A binder to this site on the DUF192 domain-containing protein from Pseudomonadota faces a mixed chemical problem. Arginines and acidic residues lie among aromatic and sulfur-containing side chains, so nonpolar surface must be covered without leaving charges unpaired. The binder here is a nanobody. All structures and effects are computed, and none has been measured.

Target sequence: MYRVDAEVAETSGRRAQGLMGRERLLPHEGMVFVFPEQRAHCMWMRNTPLPLSVAFIDEAGRIINIEQMQPHTEDNHCAARPARYALEMNLGWFAQKGLGPGATVRGLKALPPPQ

Starting nanobody: QVQLVESGGGLVQAGGSLRLSCAVSGRTLSSYDTGWFRQAPGKEREFVATISSRRDYTLYADSVKGRFTISRDTAKNMVFLQMNSLKIEDTALYYCAVRKPDEDSRHYSLDDLSYWGQGTQVTVSS

Structure prediction before any mutation:
């Protein structure tokens, strides 16, 4: 079990901003996106200087797929199936912890509801 | 306003190929993300492929990877879907759709597109 200190992006403004302009995350810090609908959500790295990994997560809290994203790139990284959440961490964090599709993320239901 | 017209559908045997075309009018394609989606009878519309407005980054559904190729010709304002090694389960009404990326947002939903075509039928027989 690994713990993360995640900022929560539960509003449309916070989800849109994400980690744009952020230049540093500590190794256990990240951002969790809480989406109002379970859909095939996509991310890109416009205006985002941090190298990130994103895990797309279904409503049951299971990781669907993980994407590695390079700073300032504009390619789309999408959930392979409908996702309720996305968790962004420093690039490579999930791989270093041996986490992949099917791994369970706890505590998501306690997050603020999406707006 | 943007109009999308798909063509190139038809009946094809399993293992065969088809090329779908989508003609875009009303706006230039160069600033839009474009995608192909499909809907089989009694099923929800599902994602097939997208190509981004910039650098032509592509994304494919797992079910079509290695068999389908999305491309575009921005000078002709057209998007294409080359479908090879067709299977019976590829039978569906195929739609093209576009959205203008929101450059102030980190995210969007893959199937939340602004303009949709009427679709072109692809039927794969054994």
């Amino acid at each position: 079990m690994y713990r993360v200190d995640a900022e929560v992006a539960e509003t449309s403004g916070r989800r849109a901003q994400g980690l744009m302009g952020r230049e540093r995350l500590l190794p256990h810090e990240g951002m969790v996106f809480v989406f109002p609908e379970q859909r095939a959500h996509c991310m890109w790295m416009r205006n985002t200087p941090l190298p990130l990994s994103v895990a797309f997560i279904d409503e049951a809290g299971r990781i669907i797929n993980i994407e590695q994203m390079q700073p300032h790139t504009e390619d789309n990284h999408c959930a392979a199936r409908p996702a309720r959440y996305a968790l962004e961490m420093n690039l490579g964090w999930f791989a270093q912890k041996g986490l992949g599709p099917g791994a369970t993320v706890r505590g998501l239901k306690a997050l603020p509801p999406p707006q | 306003q943007v109009q999308l017209v798909e063509s190139g559908g038809g009946l094809v045997q399993a293992g065969g190929s088809l090329r779908l075309s989508c003609a875009v009018s009303g706006r230039t394609l160069s600033s839009y993300d474009t995608g192909w989606f499909r809907q089989a009878p009694g099923k929800e519309r599902e994602f097939v492929a997208t190509i981004s407005s910039r650098r032509d980054y592509t994304l494919y559904a797992d079910s079509v990877k290695g068999r389908f190729t999305i491309s575009r010709d921005t000078a002709k304002n057209m998007v294409f879907l080359q479908m090879n090694s067709l299977k019976i389960e590829d039978t569906a009404l195929y739609y093209c759709a576009v959205r203008k990326p929101d450059e102030d947002s980190r995210h969007y939903s893959l199937d939340d597109l602004s303009y949709w075509g009427q679709g072109t039928q692809v039927t794969v027989s054994s």

Numbering is sequential along each chain and follows no antibody scheme; residues belong to the binder unless assigned to the target. Initially, the CDR3 loop supplies most contacts and CDR2 the rest. Each variant is built on, and compared with, the reference: the best design so far.

## Y108W and L110M

For the Y108W/L110M variant, predicted binding strength falls. In the reference, these CDR3 residues form backbone hydrogen bonds with target C42 and A40, respectively, and both lie against target C42. The variant cannot be placed reliably; a larger ring or a longer, more flexible chain may disturb this pairing.

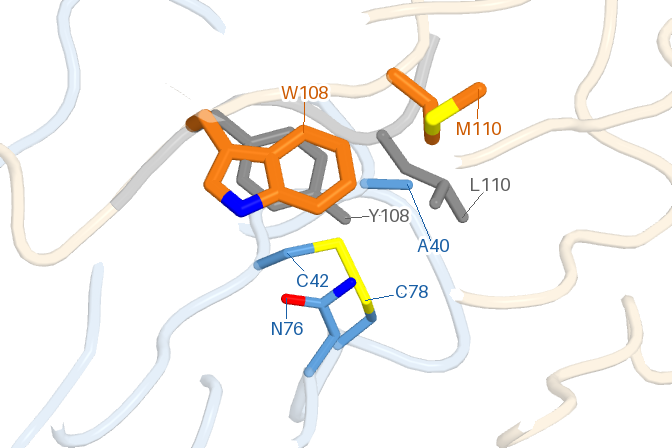
Y108W and L110M near target A40, C42 and N76, with old side chains gray, new ones orange and target residues blue. Only one of the repeated predictions is pictured each time, with dashes for its possible hydrogen bonds; a bond that most other predictions lack is treated as absent in the text.

## P101A and D111N

The computed effect of P101A with D111N, both in CDR3, is unfavorable. P101 only grazes target W44, whereas D111 forms a salt bridge with target R39. No dependable complex emerges, perhaps because asparagine lacks the charge or because losing proline loosens the loop.

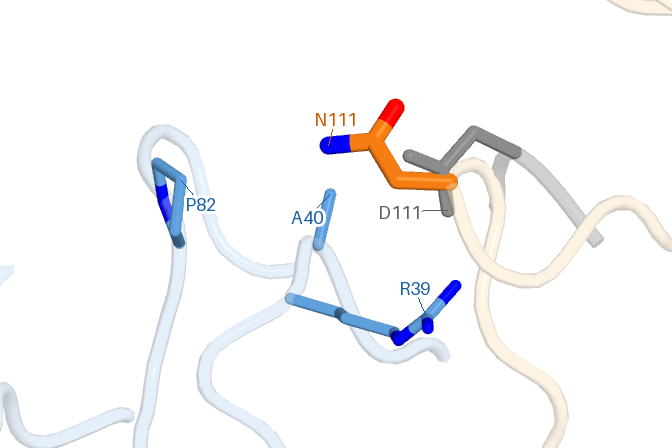
D111N beside target R39 and A40.

## D104W and R106W

Introduced into CDR3, D104W and R106W compromise the predicted affinity. D104 is peripheral, but R106 rests against target A16 and M20, hydrogen-bonds to the backbone of target A16 and W44, and pairs with target E88. Tryptophan cannot supply that salt bridge, a plausible cause, although the new binding geometry is uncertain.

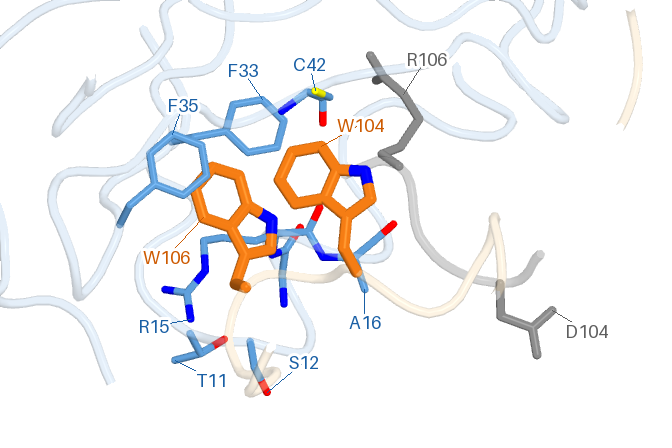
R106W and D104W laid onto the reference pose, near target R15, A16 and F35.

## H107Y and Y108F

What H107Y and Y108F produce in the model is tighter binding. Y107 keeps the histidine's contacts with target R15, F35 and M43, reaches target A16 and adds a hydrogen bond to target R15. The longer phenol appears to suit this partly nonpolar, partly charged patch. F108 gives up the hydrogen bond to target N76 but retains its packing and backbone pairing, while L110 gains contact with target C78. Both CDR3 mutations enter the reference, their separate contributions unknown.

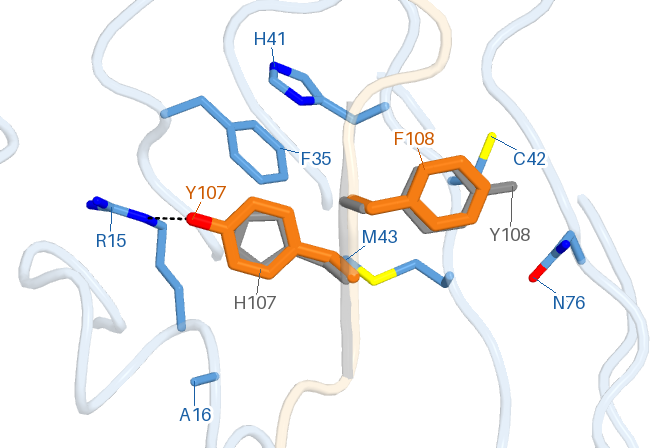
H107Y and Y108F among target R15, F35, C42, M43 and N76.

## E103D and S105G

With E103D and S105G applied to CDR3, binding is expected to be greatly reduced. E103 forms a salt bridge with target R46, and S105 touches target A16 while its backbone bonds to target W44. The variant has no trustworthy pose. Aspartate may be too short for the bridge, or glycine may leave the loop too mobile.

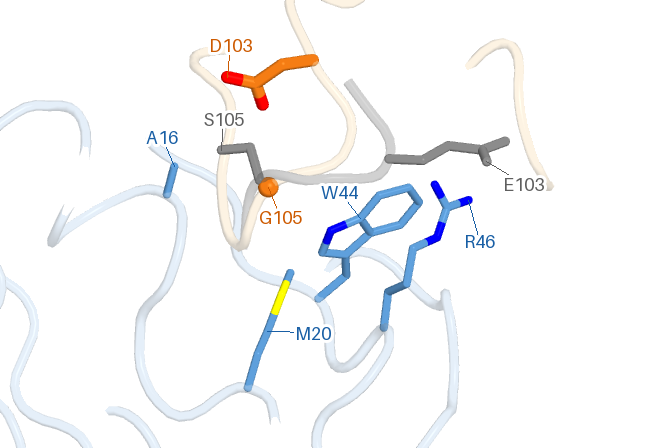
S105G and E103D near target A16, W44 and R46.

## R106L and L110F

The CDR3 pair R106L and L110F is predicted to be strongly detrimental. Leucine cannot replace the charge that R106 offers target E88, and phenylalanine may crowd the space L110 occupies against target A40, C42 and C78. Both explanations are tentative, since the complex is not confidently modelled.

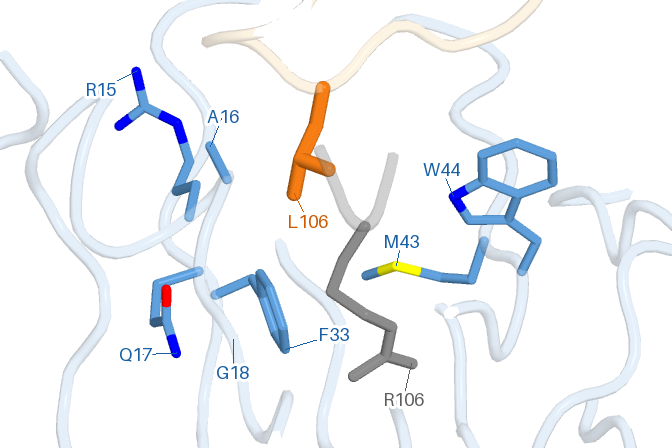
R106L laid onto the reference pose, near target A16, M43 and W44.

## E103N and F108V

For the E103N/F108V variant, modelled binding strength declines. N103 contacts target W44 and bonds to target R46 through its backbone, but the salt bridge is gone. V108 keeps its backbone pairing yet loses the ring's packing against target C42 and N76. Elsewhere in CDR3, Y107 parts from target A16 and L110 from target C78. New contacts made by R54 and D111 apparently do not compensate.

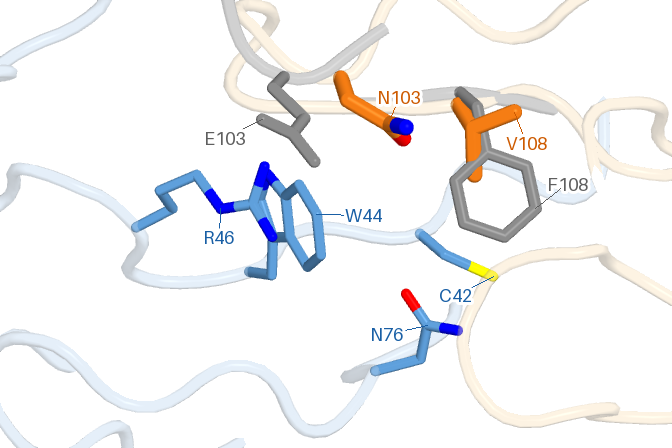
F108V and E103N with target C42, W44, R46 and N76.

## S109R and D112L

The computed effect of S109R with D112L, again in CDR3, is highly unfavorable. S109 hydrogen-bonds to target H41 and lies against target R39, which D112 just brushes. No reliable arrangement is found for the variant. Adding a positive charge and removing a negative one beside a target arginine may create repulsion.

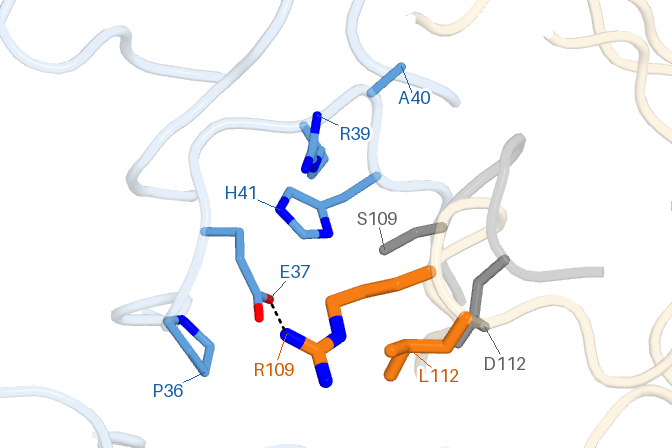
S109R and D112L near target R39 and H41.

## L59T and Y107F

Introduced together, L59T in CDR2 and Y107F in CDR3 severely compromise the predicted affinity. Threonine offers less nonpolar surface than L59 presents to target C78, and phenylalanine lacks the hydroxyl that presumably bonds to target R15. The variant's placement is uncertain, and either loss could matter.

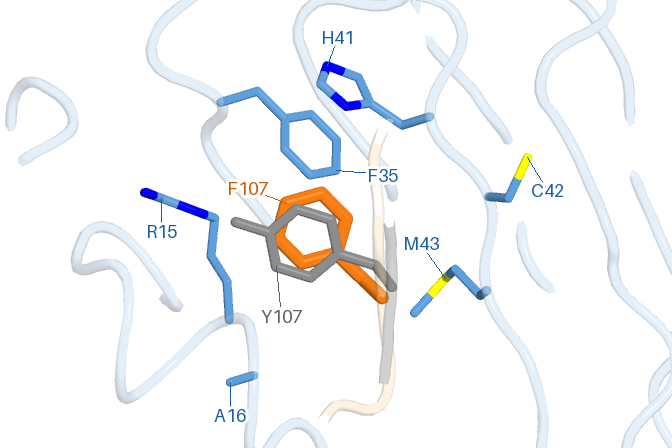
Y107F among target R15, A16, F35 and M43.

## K100E and D104F

What K100E and D104F produce in the model is weaker binding. Within CDR3, position 100 has no consistent target contact before or after, and either side chain at 104 merely skims target A16 and M20. The contacts do not explain this result.

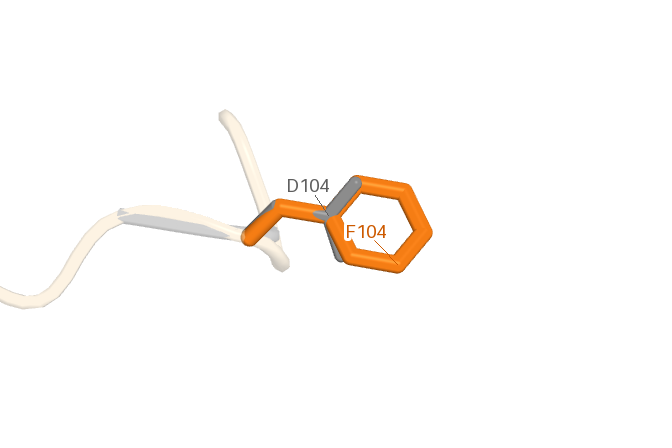
D104F, with no target residue close enough to be drawn.

## R54S and Y107F

With R54S and Y107F applied, binding is expected to drop sharply. Replacing R54 in CDR2 removes a like charge near target R46, which might seem helpful, yet no convincing pose results. Both variants containing Y107F fare very poorly, suggesting a role for the hydrogen bond to target R15, though neither isolates it.

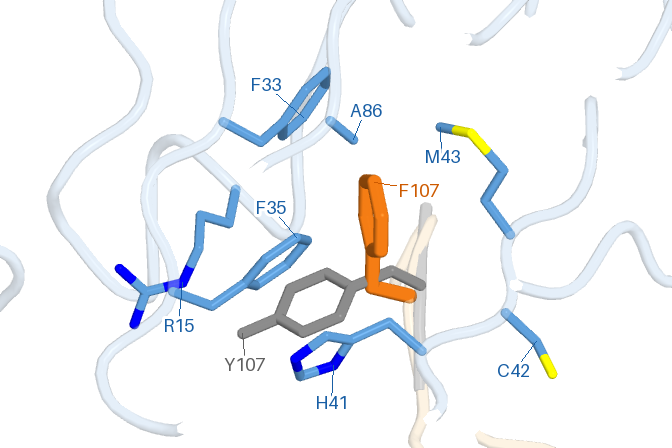
Y107F near target R15, F33, F35 and M43.

## R55S and Y57S

The CDR2 pair R55S and Y57S is predicted to be beneficial. R55 has no stable partner, whereas S55 touches and hydrogen-bonds to target D75. The packing of Y57 against target E74 and D75 gives way to glancing contact by S57. Meanwhile R54 settles against target E74, and L110 leaves target C78. Small polar side chains may fit this acidic loop more closely. Both mutations are carried forward.

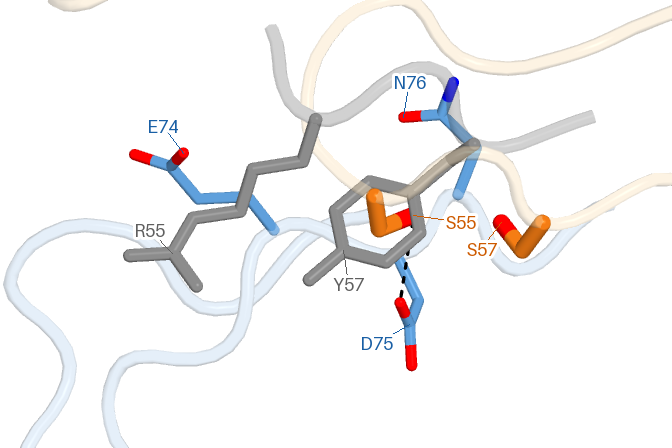
Y57S and R55S beside target E74, D75 and N76.

## D104A and R106Y

For the D104A/R106Y variant, predicted binding strength falls steeply. D104 hardly meets the target, so suspicion rests on the loss of the salt bridge from R106 to target E88. Like tryptophan and leucine at this CDR3 position, tyrosine yields no dependable complex, although each comes with a second mutation.

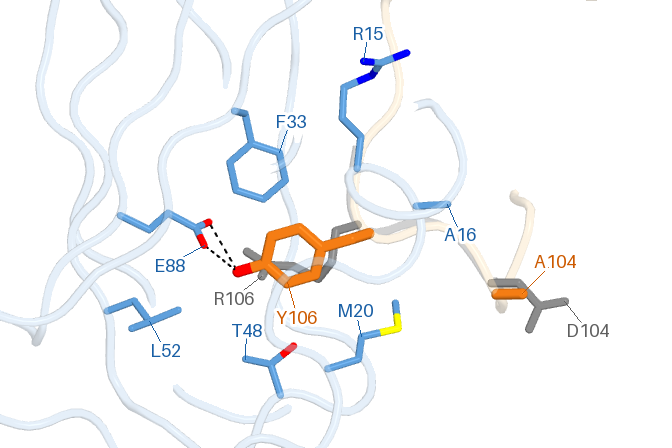
R106Y and D104A laid onto the reference pose, near target A16, M20 and E88.

## S52A and S109N

The computed effect of S52A in CDR2 with S109N in CDR3 is favorable. Position 52 remains at the fringe of target E74 and N76, and N109 preserves the contact with target R39 and the hydrogen bond to target H41. R54 regains the salt bridge to target E74 seen in the starting design. The benefit may thus be indirect, as contacts at the mutated positions do not explain it. Both mutations join the reference.

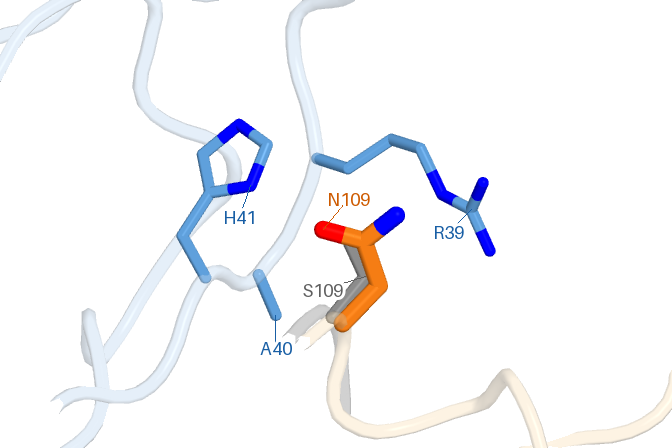
S109N with target R39, A40 and H41.

## P101L and D104N

Introduced into CDR3, P101L and D104N lower the predicted affinity. Leucine lies against target W44 as proline now does, and position 104 stays marginal to target A16 and M20. The contacts offer no explanation; loss of proline's rigidity or aspartate's charge is a possibility.

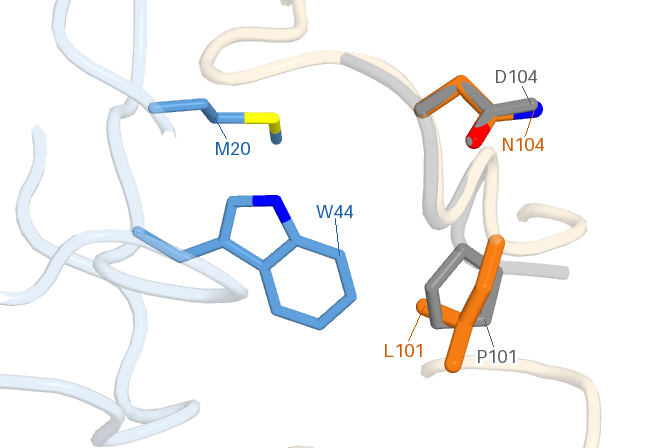
D104N and P101L near target M20 and W44.

## What the predictions favor

The best design carries R55S, Y57S, S52A, H107Y, Y108F and S109N. Its interface is modelled with confidence, and its predicted binding is far better than that of the starting nanobody.

Final sequence: QVQLVESGGGLVQAGGSLRLSCAVSGRTLSSYDTGWFRQAPGKEREFVATIASRSDSTLYADSVKGRFTISRDTAKNMVFLQMNSLKIEDTALYYCAVRKPDEDSRYFNLDDLSYWGQGTQVTVSS

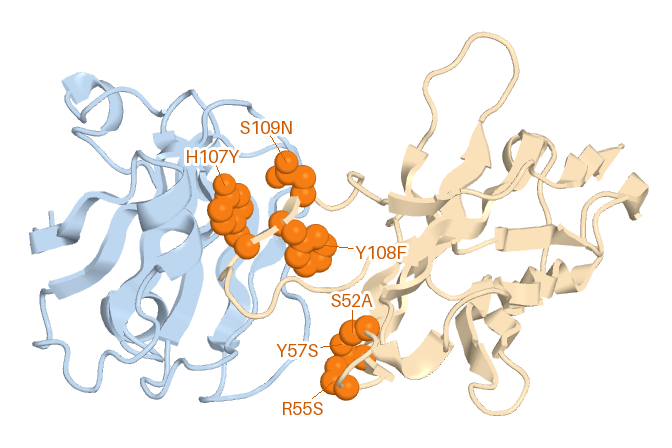
The final complex, with the target pale blue, the binder pale orange and side chains that differ from the start as orange spheres.

Because all mutations come in pairs, preferences at single positions are inferences. The predictions favor a CDR3 that pairs its backbone with target A16, A40, C42 and W44 and answers the target's charges: E103 for target R46, R106 for target E88 and D111 for target R39. Between these, they favor tyrosine at 107 against target R15, F35 and M43, phenylalanine at 108, a neutral hydrogen-bonding residue at 109 and leucine at 110. In CDR2, they favor small polar residues at 55 and 57 facing target D75, with R54 paired to target E74.

They argue against removing the paired charges or the Y107 hydroxyl, placing tryptophan or valine at 108, and adding positive charge beside target R39. Even the lightly engaged P101 and D104 are best retained, since every variant replacing them is predicted to bind less well.